Student: The target is a peptidylprolyl isomerase from Dikarya: MAGRLVQVARSSLRSTTTPLSYRSFIRTFTSSSPRMGVEVKNIADGDGKNFPKKGGTVTMHYVGTLANGTKFDSSRDRGKPFVTEIGIGRVIKGWDEGVPQLSLGQKAILVCSADYAYGPRGVPGAIPPNATLNFEVELLKIN
The starting design is an 80-residue minibinder: QKEMEEILKKEYKILSKLSDKEIKKHLKKFFKSLGLDYDNKLDRGIIFNAFRKYYEKYKNELPEKEKKLYFRLKKIFESQ

The predicted pose of the binder on its target:
């Protein structure tokens, strides 16, 4: 006798059960995919040839804003370009992953999720908990 | 806003009494107390901007040592 399991279908008693993937269903119907990490929104093309390498130095301008548009920091306000090694933890993770995607001369907005920025802690008085941060950046120089 | 201003009020008083070498050591501890890293250059930008905003708001009320501290901090933060 072949072992055939009889599948009992429950007709209408509990159609509210979510036997498979209610979560998958919800995710499919959301208005957009969740943003994870960093998204690069191009403003102006760079040279398309010269990209920062891990541990390399970049010279940039940036303006950092909260989701509501409030500016929390800006190299342009200081009147001096920002210089850092990239890809090695000298900046937030959103920059370490986003800036290497830029070519020399490019302007873009880096949209950094909280996990790639300042997380649930934020920065007292400057960045609220769980904040997505926008960085309008311009890659001026690659060493 | 008020929390950062009270923090910076204390920090201006403390730092104004320190040498530049002692300031760097203190700043490392200060950053760590906020969950930040002094060696992270974006963290340094945000915190220096907070010191700058405090100076701009209160410079007409600050003791001379604390006014001078702002320019000492500016040099320290800009020198990397």
């Amino acid at each position: 006798m072949a072992g055939r399991l009889v599948q009992v279908a429950r007709s209408s008693l509990r159609s509210t059960t979510t036997p498979l993937s209610y979560r998958s269903f919800i995710r499919t119907f959301t208005s957009s995919s969740p943003r994870m990490g960093v998204e690069v929104k191009n403003i102006a093309d760079g040279d398309g040839k010269n990209f920062p390498k891990k541990g390399g130095t970049v010279t940039m301008h940036y303006v950092g804003t909260l989701a509501n548009g409030t500016k929390f920091d800006s190299s342009r306000d200081r009147g001096k370009p920002f210089v850092t090694e990239i890809g090695i933890g000298r900046v937030i993770k959103g920059w370490d992953e986003g800036v290497p995607q830029l070519s020399l001369g490019q302007k873009a907005i880096l949209v950094c999720s909280a996990d790639y920025a300042y997380g649930p802690r934020g920065v007292p008085g400057a960045i609220p908990p769980n904040a997505t941060l926008n960085f309008e950046v311009e890659l001026l120089k690659i060493n | 806003q008020k929390e950062m201003e009270e923090i910076l009020k204390k920090e201006y008083k403390i730092l104004s009494k320190l040498s530049d070498k002692e300031i760097k050591k203190h700043l490392k501890k200060f950053f760590k107390s906020l969950g930040l890293d002094y060696d992270n250059k974006l963290d340094r930008g945000i915190i220096f901007n907070a010191f700058r905003k405090y100076y701009e708001k209160y410079k007409n009320e600050l003791p001379e040592k604390e006014k001078k501290l702002y320019f000492r901090l500016k040099k320290i933060f800009e020198s990397q």
Where do they meet?

Tutor: The binder's third helix sets L42 against the target's Y62, F82, V91, I92 and W95, and I46 against the target's F72, D73 and Y118. Binder L34 and L36 reach the target loop containing V123 and P124. All structures here are modeled complexes, and every binding outcome is a prediction drawn from them, not a measurement.

Student: What happens with G to Y at position 45 and N to D at position 49, in the binder's third helix?

Tutor: The pair is predicted to be severely damaging. Y45 reaches target R78 and F82, but D49 loses the hydrogen bond to target F72's backbone, and binder I46 leaves target D73. Added bulk or repulsion from D73 could be responsible.

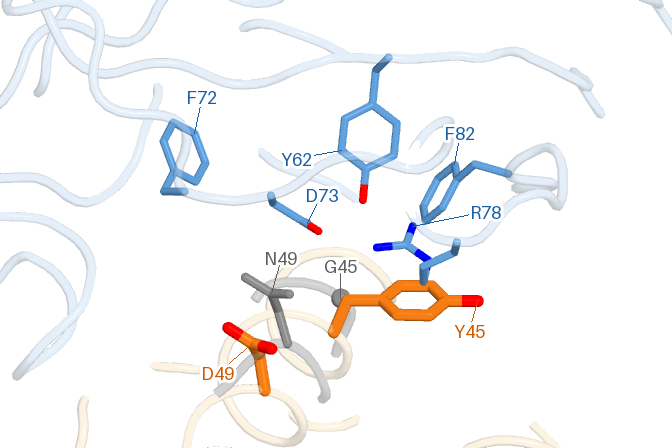
G to Y at position 45 and N to D at position 49 (old side chains gray, new orange), with target F72, D73, R78 and F82 (blue). Dashes in these pictures mark polar contacts in a single prediction; some don't hold up in repeat predictions, and the text doesn't count them.

Student: And M to V at position 4, in the first helix, with D to L at position 43, in the third?

Tutor: This is predicted to be strongly damaging, and no reliable binding arrangement emerges. Leucine cannot reproduce D43's hydrogen bond to target Y118, which may contribute.

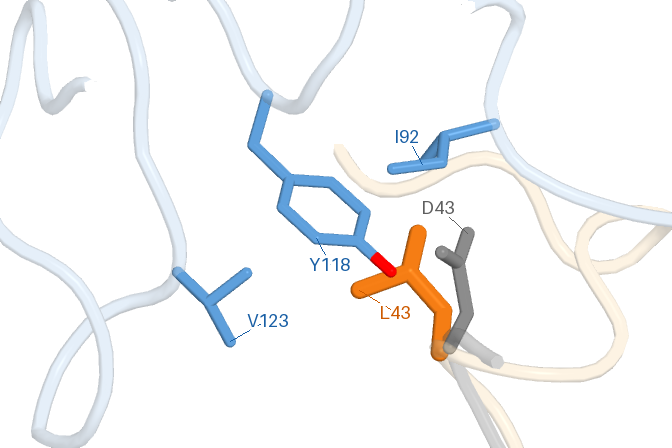
D to L at position 43, with target I92, Y118 and V123.

Student: What about L to D at position 36, in a loop, and F to I at position 48, in the third helix?

Tutor: Together they are predicted to be damaging. Position 36 lets go of target Y118 and V123, and position 48 of target R78. Both losses plausibly remove useful nonpolar packing.

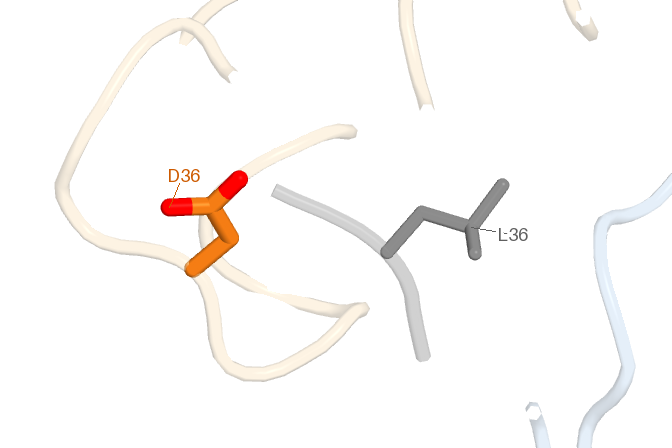
L to D at position 36, with the old binder overlaid on the new pose.

Student: How about A to G at position 50, in the third helix, and Q to M at position 80, the binder's tail?

Tutor: This candidate is predicted to be advantageous and replaces the start as the running best. Neither position consistently touches the target before or after, so contacts don't explain the gain.

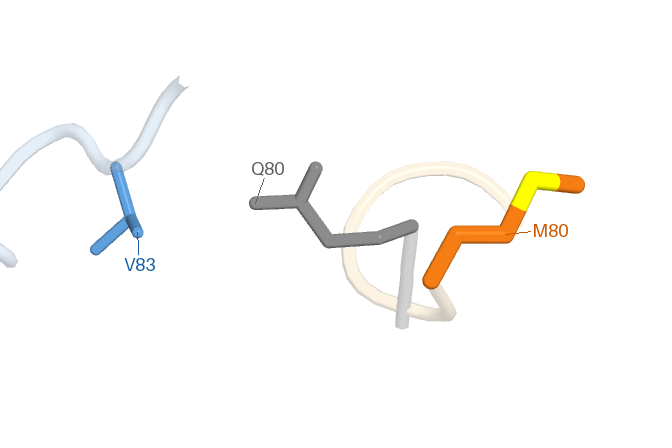
Q to M at position 80, with target V83.

Student: Then I to V at position 46 and K to F at position 53, both in the third helix?

Tutor: They are predicted to be severely damaging. The shorter V46 keeps target F72 and V123 and adds I127, but loses D73 and Y118, perhaps underfilling the site. Position 53 has no lasting contact either way.

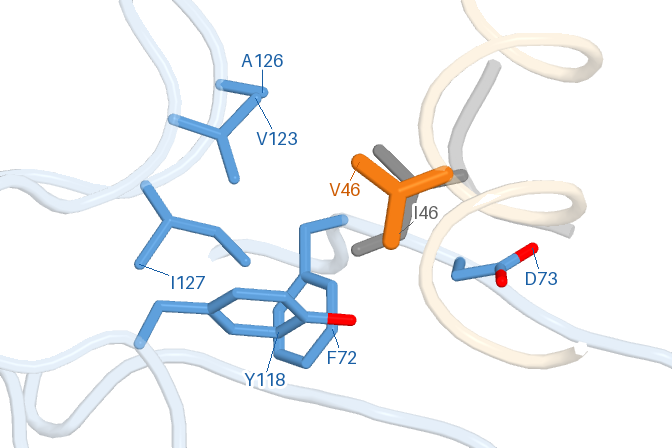
I to V at position 46, with target F72, D73, Y118, V123 and I127.

Student: In that helix, what about L to Q at position 42 and I to V at position 47?

Tutor: These mutations are predicted to be advantageous and join the running best. The binder shifts, and Q42 gives up target Y62, F82 and W95, keeps V91 and I92, and hydrogen-bonds to I92's backbone. Satisfying that polar group may outweigh the lost packing. V47 only grazes target V123.

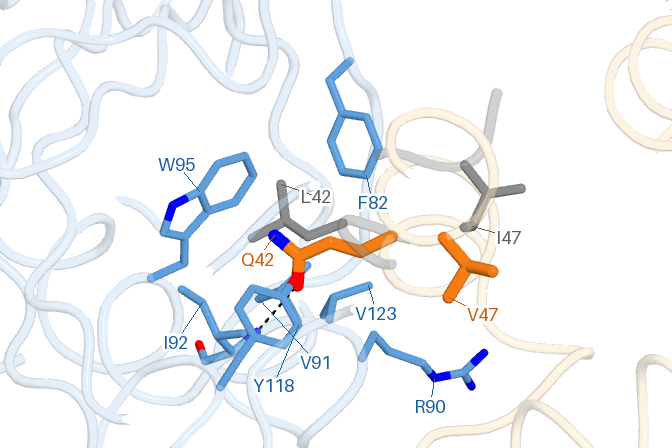
L to Q at position 42 and I to V at position 47, with target V91, I92, W95 and V123.

Student: And L to Y at position 8, in the first helix, with K to Q at position 53?

Tutor: That is predicted to be tolerated, leaving the running best unchanged. Y8 loses target P124, but the binder moves and its E3 touches that proline, possibly compensating. Q53 preserves the hydrogen bond that K53 now makes to target K71's backbone.

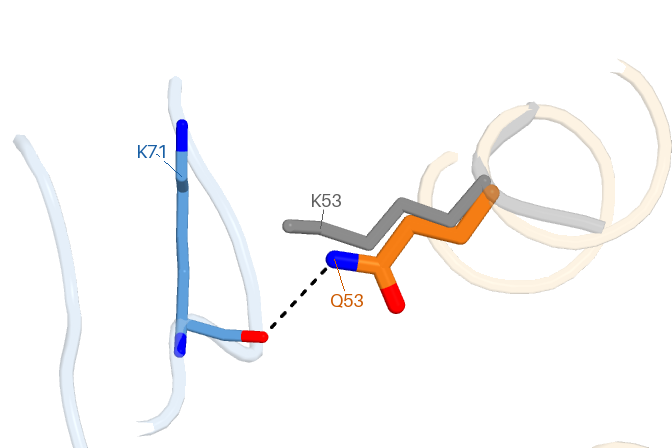
K to Q at position 53, with target K71 and the old binder overlaid on the new pose.

Student: What follows from M to L at position 4 and K to T at position 41, in the third helix?

Tutor: The combination is predicted to be highly damaging. M4 lies along target G122, V123, P124, P128 and P129, whereas L4 reaches only G125. Binder I7 and L8 also leave that loop, and T41 loses a hydrogen bond to target V83's backbone. Either mutation could be responsible.

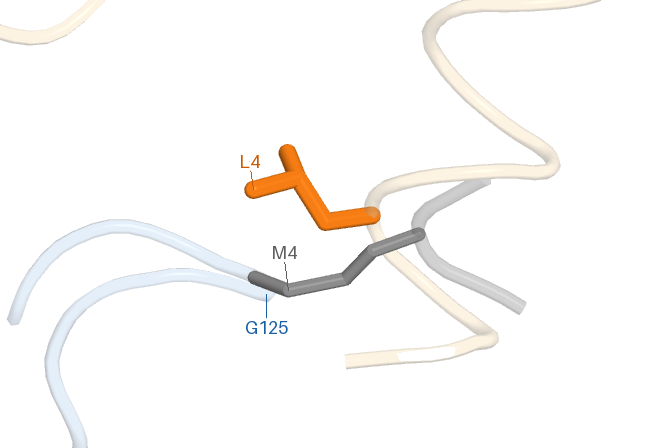
M to L at position 4, with target G125 and the old binder overlaid on the new pose.

Student: How about I to V at position 7 and L to V at position 8?

Tutor: Shortening both is predicted to be severely damaging. They slip from target P124 toward G125 as the binder repositions, suggesting that valines are too short to cover the proline ring.

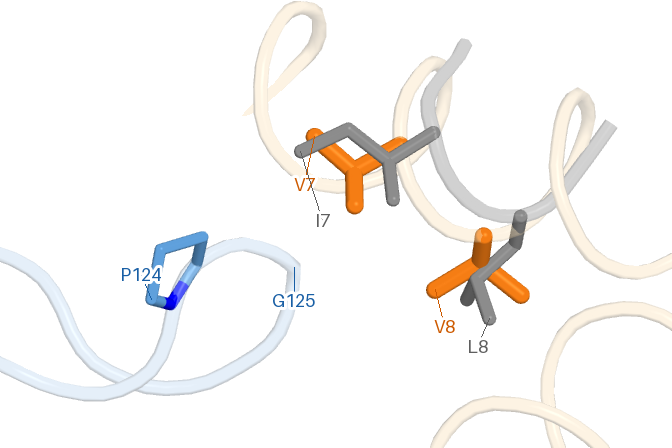
I to V at position 7 and L to V at position 8, with target P124 and G125 and the old binder overlaid on the new pose.

Student: And Q to R at position 42 with R to M at position 52, in the same helix?

Tutor: This is predicted to be strongly damaging, with no dependable placement of the binder. Arginine may be too long and charged for the space beside target V91 and I92, though binder R52, which skims target F72, changes too.

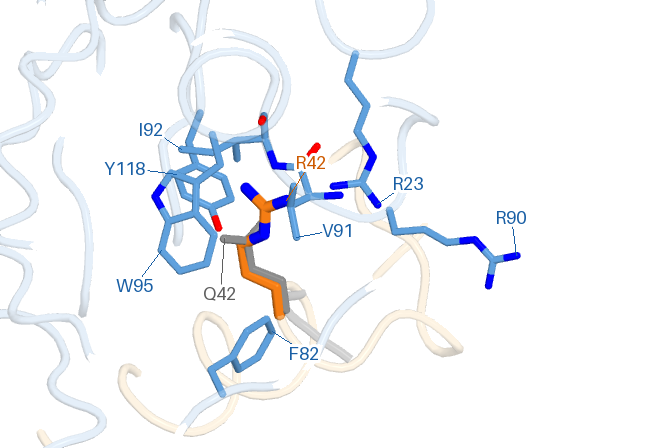
Q to R at position 42, overlaid on the earlier pose, with target R90, V91 and I92.

Student: What about Q to L at position 42 and G to S at position 50?

Tutor: The pair is predicted to be damaging. Leucine regains the aromatic contacts but loses the bond to target I92, and S50 finds no stable partner. This again points toward glutamine, although position 42 never changes alone.

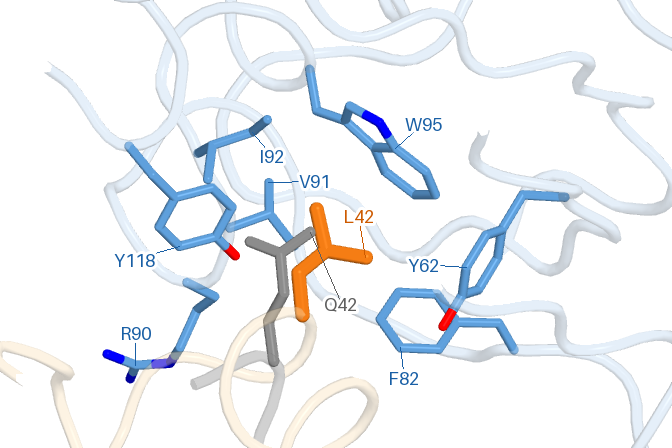
Q to L at position 42, with target Y62, F82, I92 and W95.

Student: Then F to P at position 30, in the second helix, and V to S at position 47?

Tutor: These are predicted to be severely damaging, leaving the binding mode uncertain. The original residues only brush target P124 and V123, so the cause may be internal: proline disrupts helices, and serine offers little hydrophobic packing.

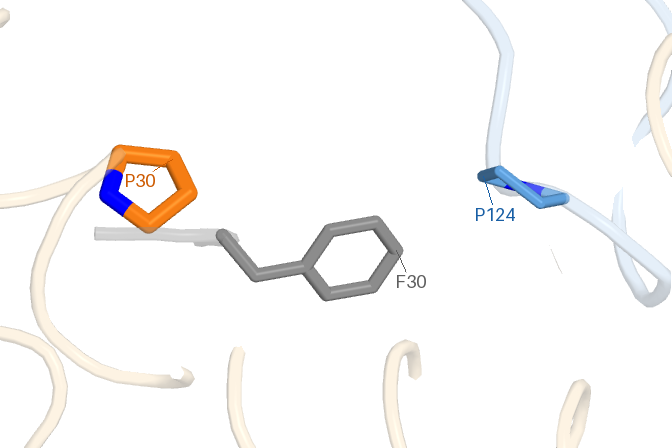
F to P at position 30, overlaid on the earlier pose, with target P124.

Student: How do M to G at position 4 and G to N at position 45 fare?

Tutor: They are predicted to be advantageous and enter the running best. N45 rests against target R78, and binder I46 gains target D73, while G4 gives up nearly all of methionine's loop contacts. The third helix's gains may outweigh that loss, but neither mutation is isolated.

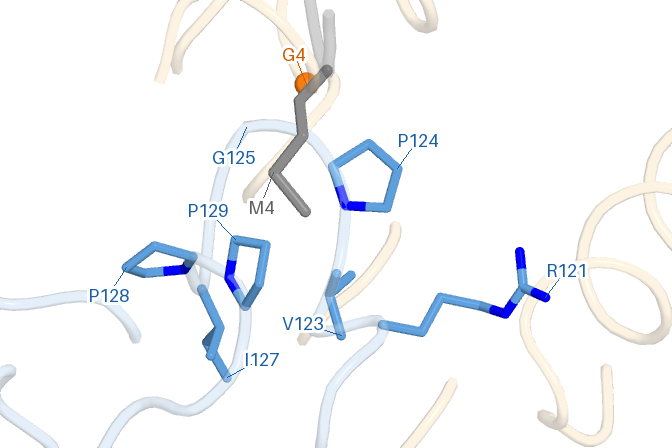
M to G at position 4, with target V123, P124, G125, P128 and P129.

Student: And L to I at position 8 with N to A at position 45?

Tutor: That candidate is predicted to be damaging. I8 still meets target P124, while A45 scarcely reaches target R78, so alanine's shortness is the likelier cause.

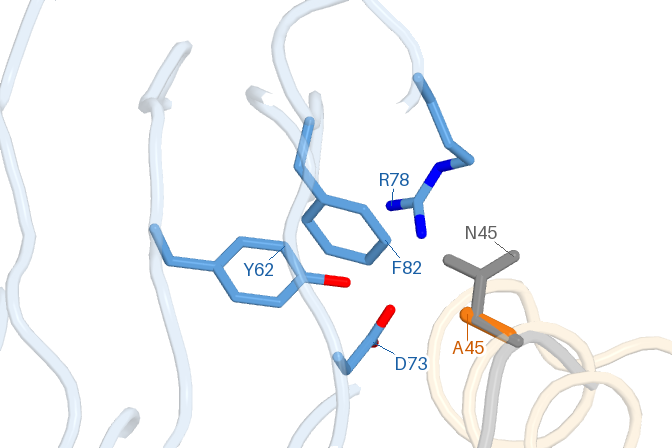
N to A at position 45, with target Y62, D73, R78 and F82.

Student: What about K to I at position 41 and N to Q at position 49?

Tutor: This is predicted to be tolerated, and the running best stays. I41 and Q49 touch target F82 and D73, respectively, but their predecessors' hydrogen bonds disappear. New packing, including binder K53 against target F72, may compensate.

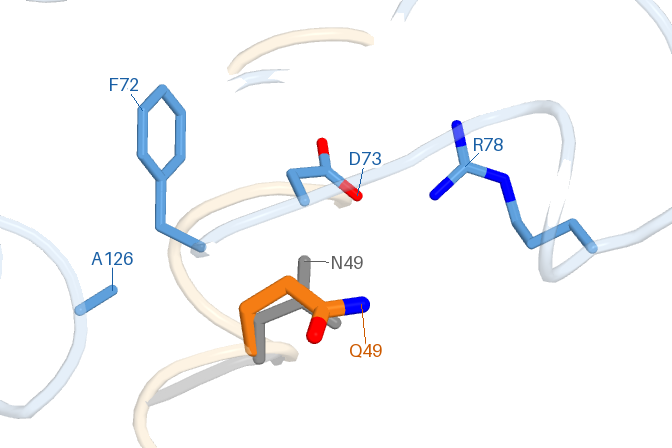
N to Q at position 49, with target F72, D73, R78 and A126.

Student: Suppose K to I at position 41 comes instead with L to N at position 34, in the second helix?

Tutor: Then the pair is predicted to be damaging. Since I41 also appears in the tolerated candidate, suspicion falls on N34. It still touches target P124, but a polar amide probably suits that nonpolar ring less well.

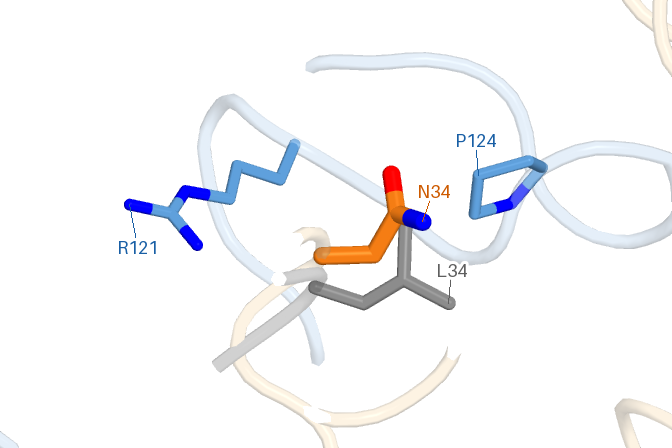
L to N at position 34, with target R121 and P124.

Student: And K to E at position 41 with K to F at position 53?

Tutor: Together they are predicted to be tolerated, without displacing the running best. Both lose hydrogen bonds to the target backbone, but E41 keeps target F82, and F53 meets target F72 and A126. This hints that valine at 46 causes the earlier setback involving F53, though the backgrounds differ.

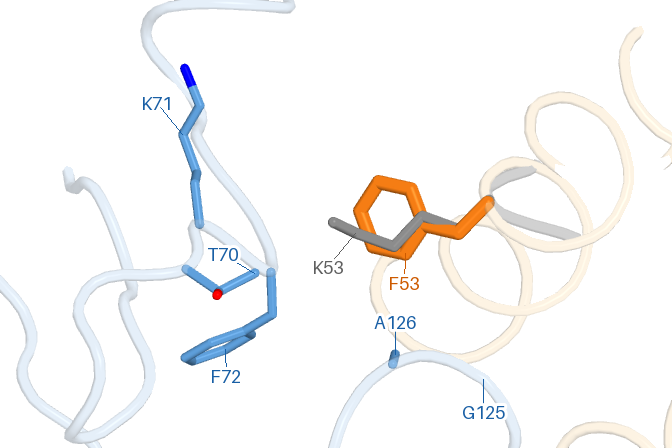
K to F at position 53, with target K71, F72 and A126.

Student: How about I to M at position 7 and L to E at position 8?

Tutor: They are predicted to be highly damaging, and no trustworthy complex emerges. Both original residues cover target P124, where a charged glutamate is probably costly to bury.

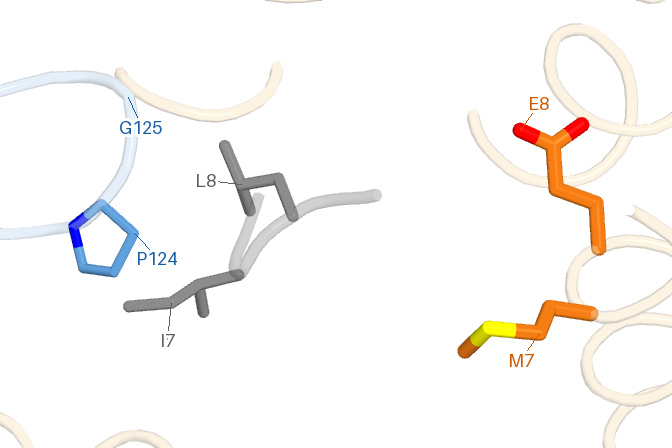
I to M at position 7 and L to E at position 8, overlaid on the earlier pose, with target P124 and G125.

Student: Which design is best overall?

Tutor: The one carrying G4, Q42, N45, V47, G50 and M80, predicted to be far better than the start: QKEGEEILKKEYKILSKLSDKEIKKHLKKFFKSLGLDYDNKQDRNIVFNGFRKYYEKYKNELPEKEKKLYFRLKKIFESM

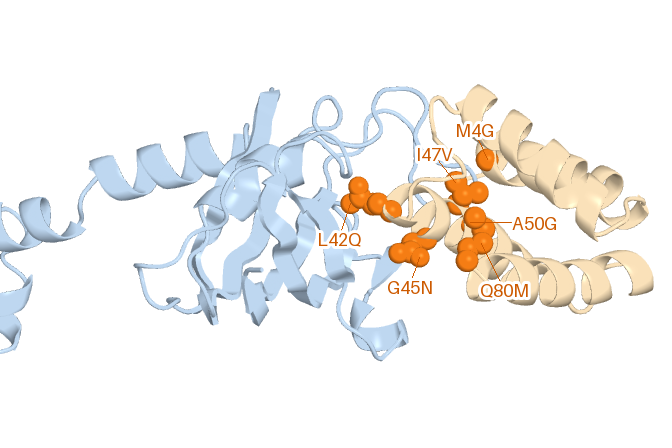
The final complex, with the target pale blue, the binder pale orange and side chains that differ from the start as orange spheres.

Student: So what does this target want from a binder?

Tutor: Because the mutations come in pairs, individual preferences are inferences. The predictions favor sizable aliphatic side chains at binder positions 7, 8 and 34 around target P124, leucine at 36 against target Y118, and isoleucine at 46 spanning target F72, D73 and Y118. They also favor amides: glutamine at 42 bonding to target I92's backbone, asparagine at 45 beside target R78, and asparagine or glutamine at 49 near target D73. Binder positions 41 and 53 look more permissive.

They disfavor shortening the hydrophobic contacts at 7, 8 and 46, or putting polar or charged groups such as glutamate at 8, asparagine at 34 and aspartate at 36 against nonpolar surface. They also argue against proline at 30, arginine at 42, leucine at 43, and tyrosine at 45 combined with aspartate at 49.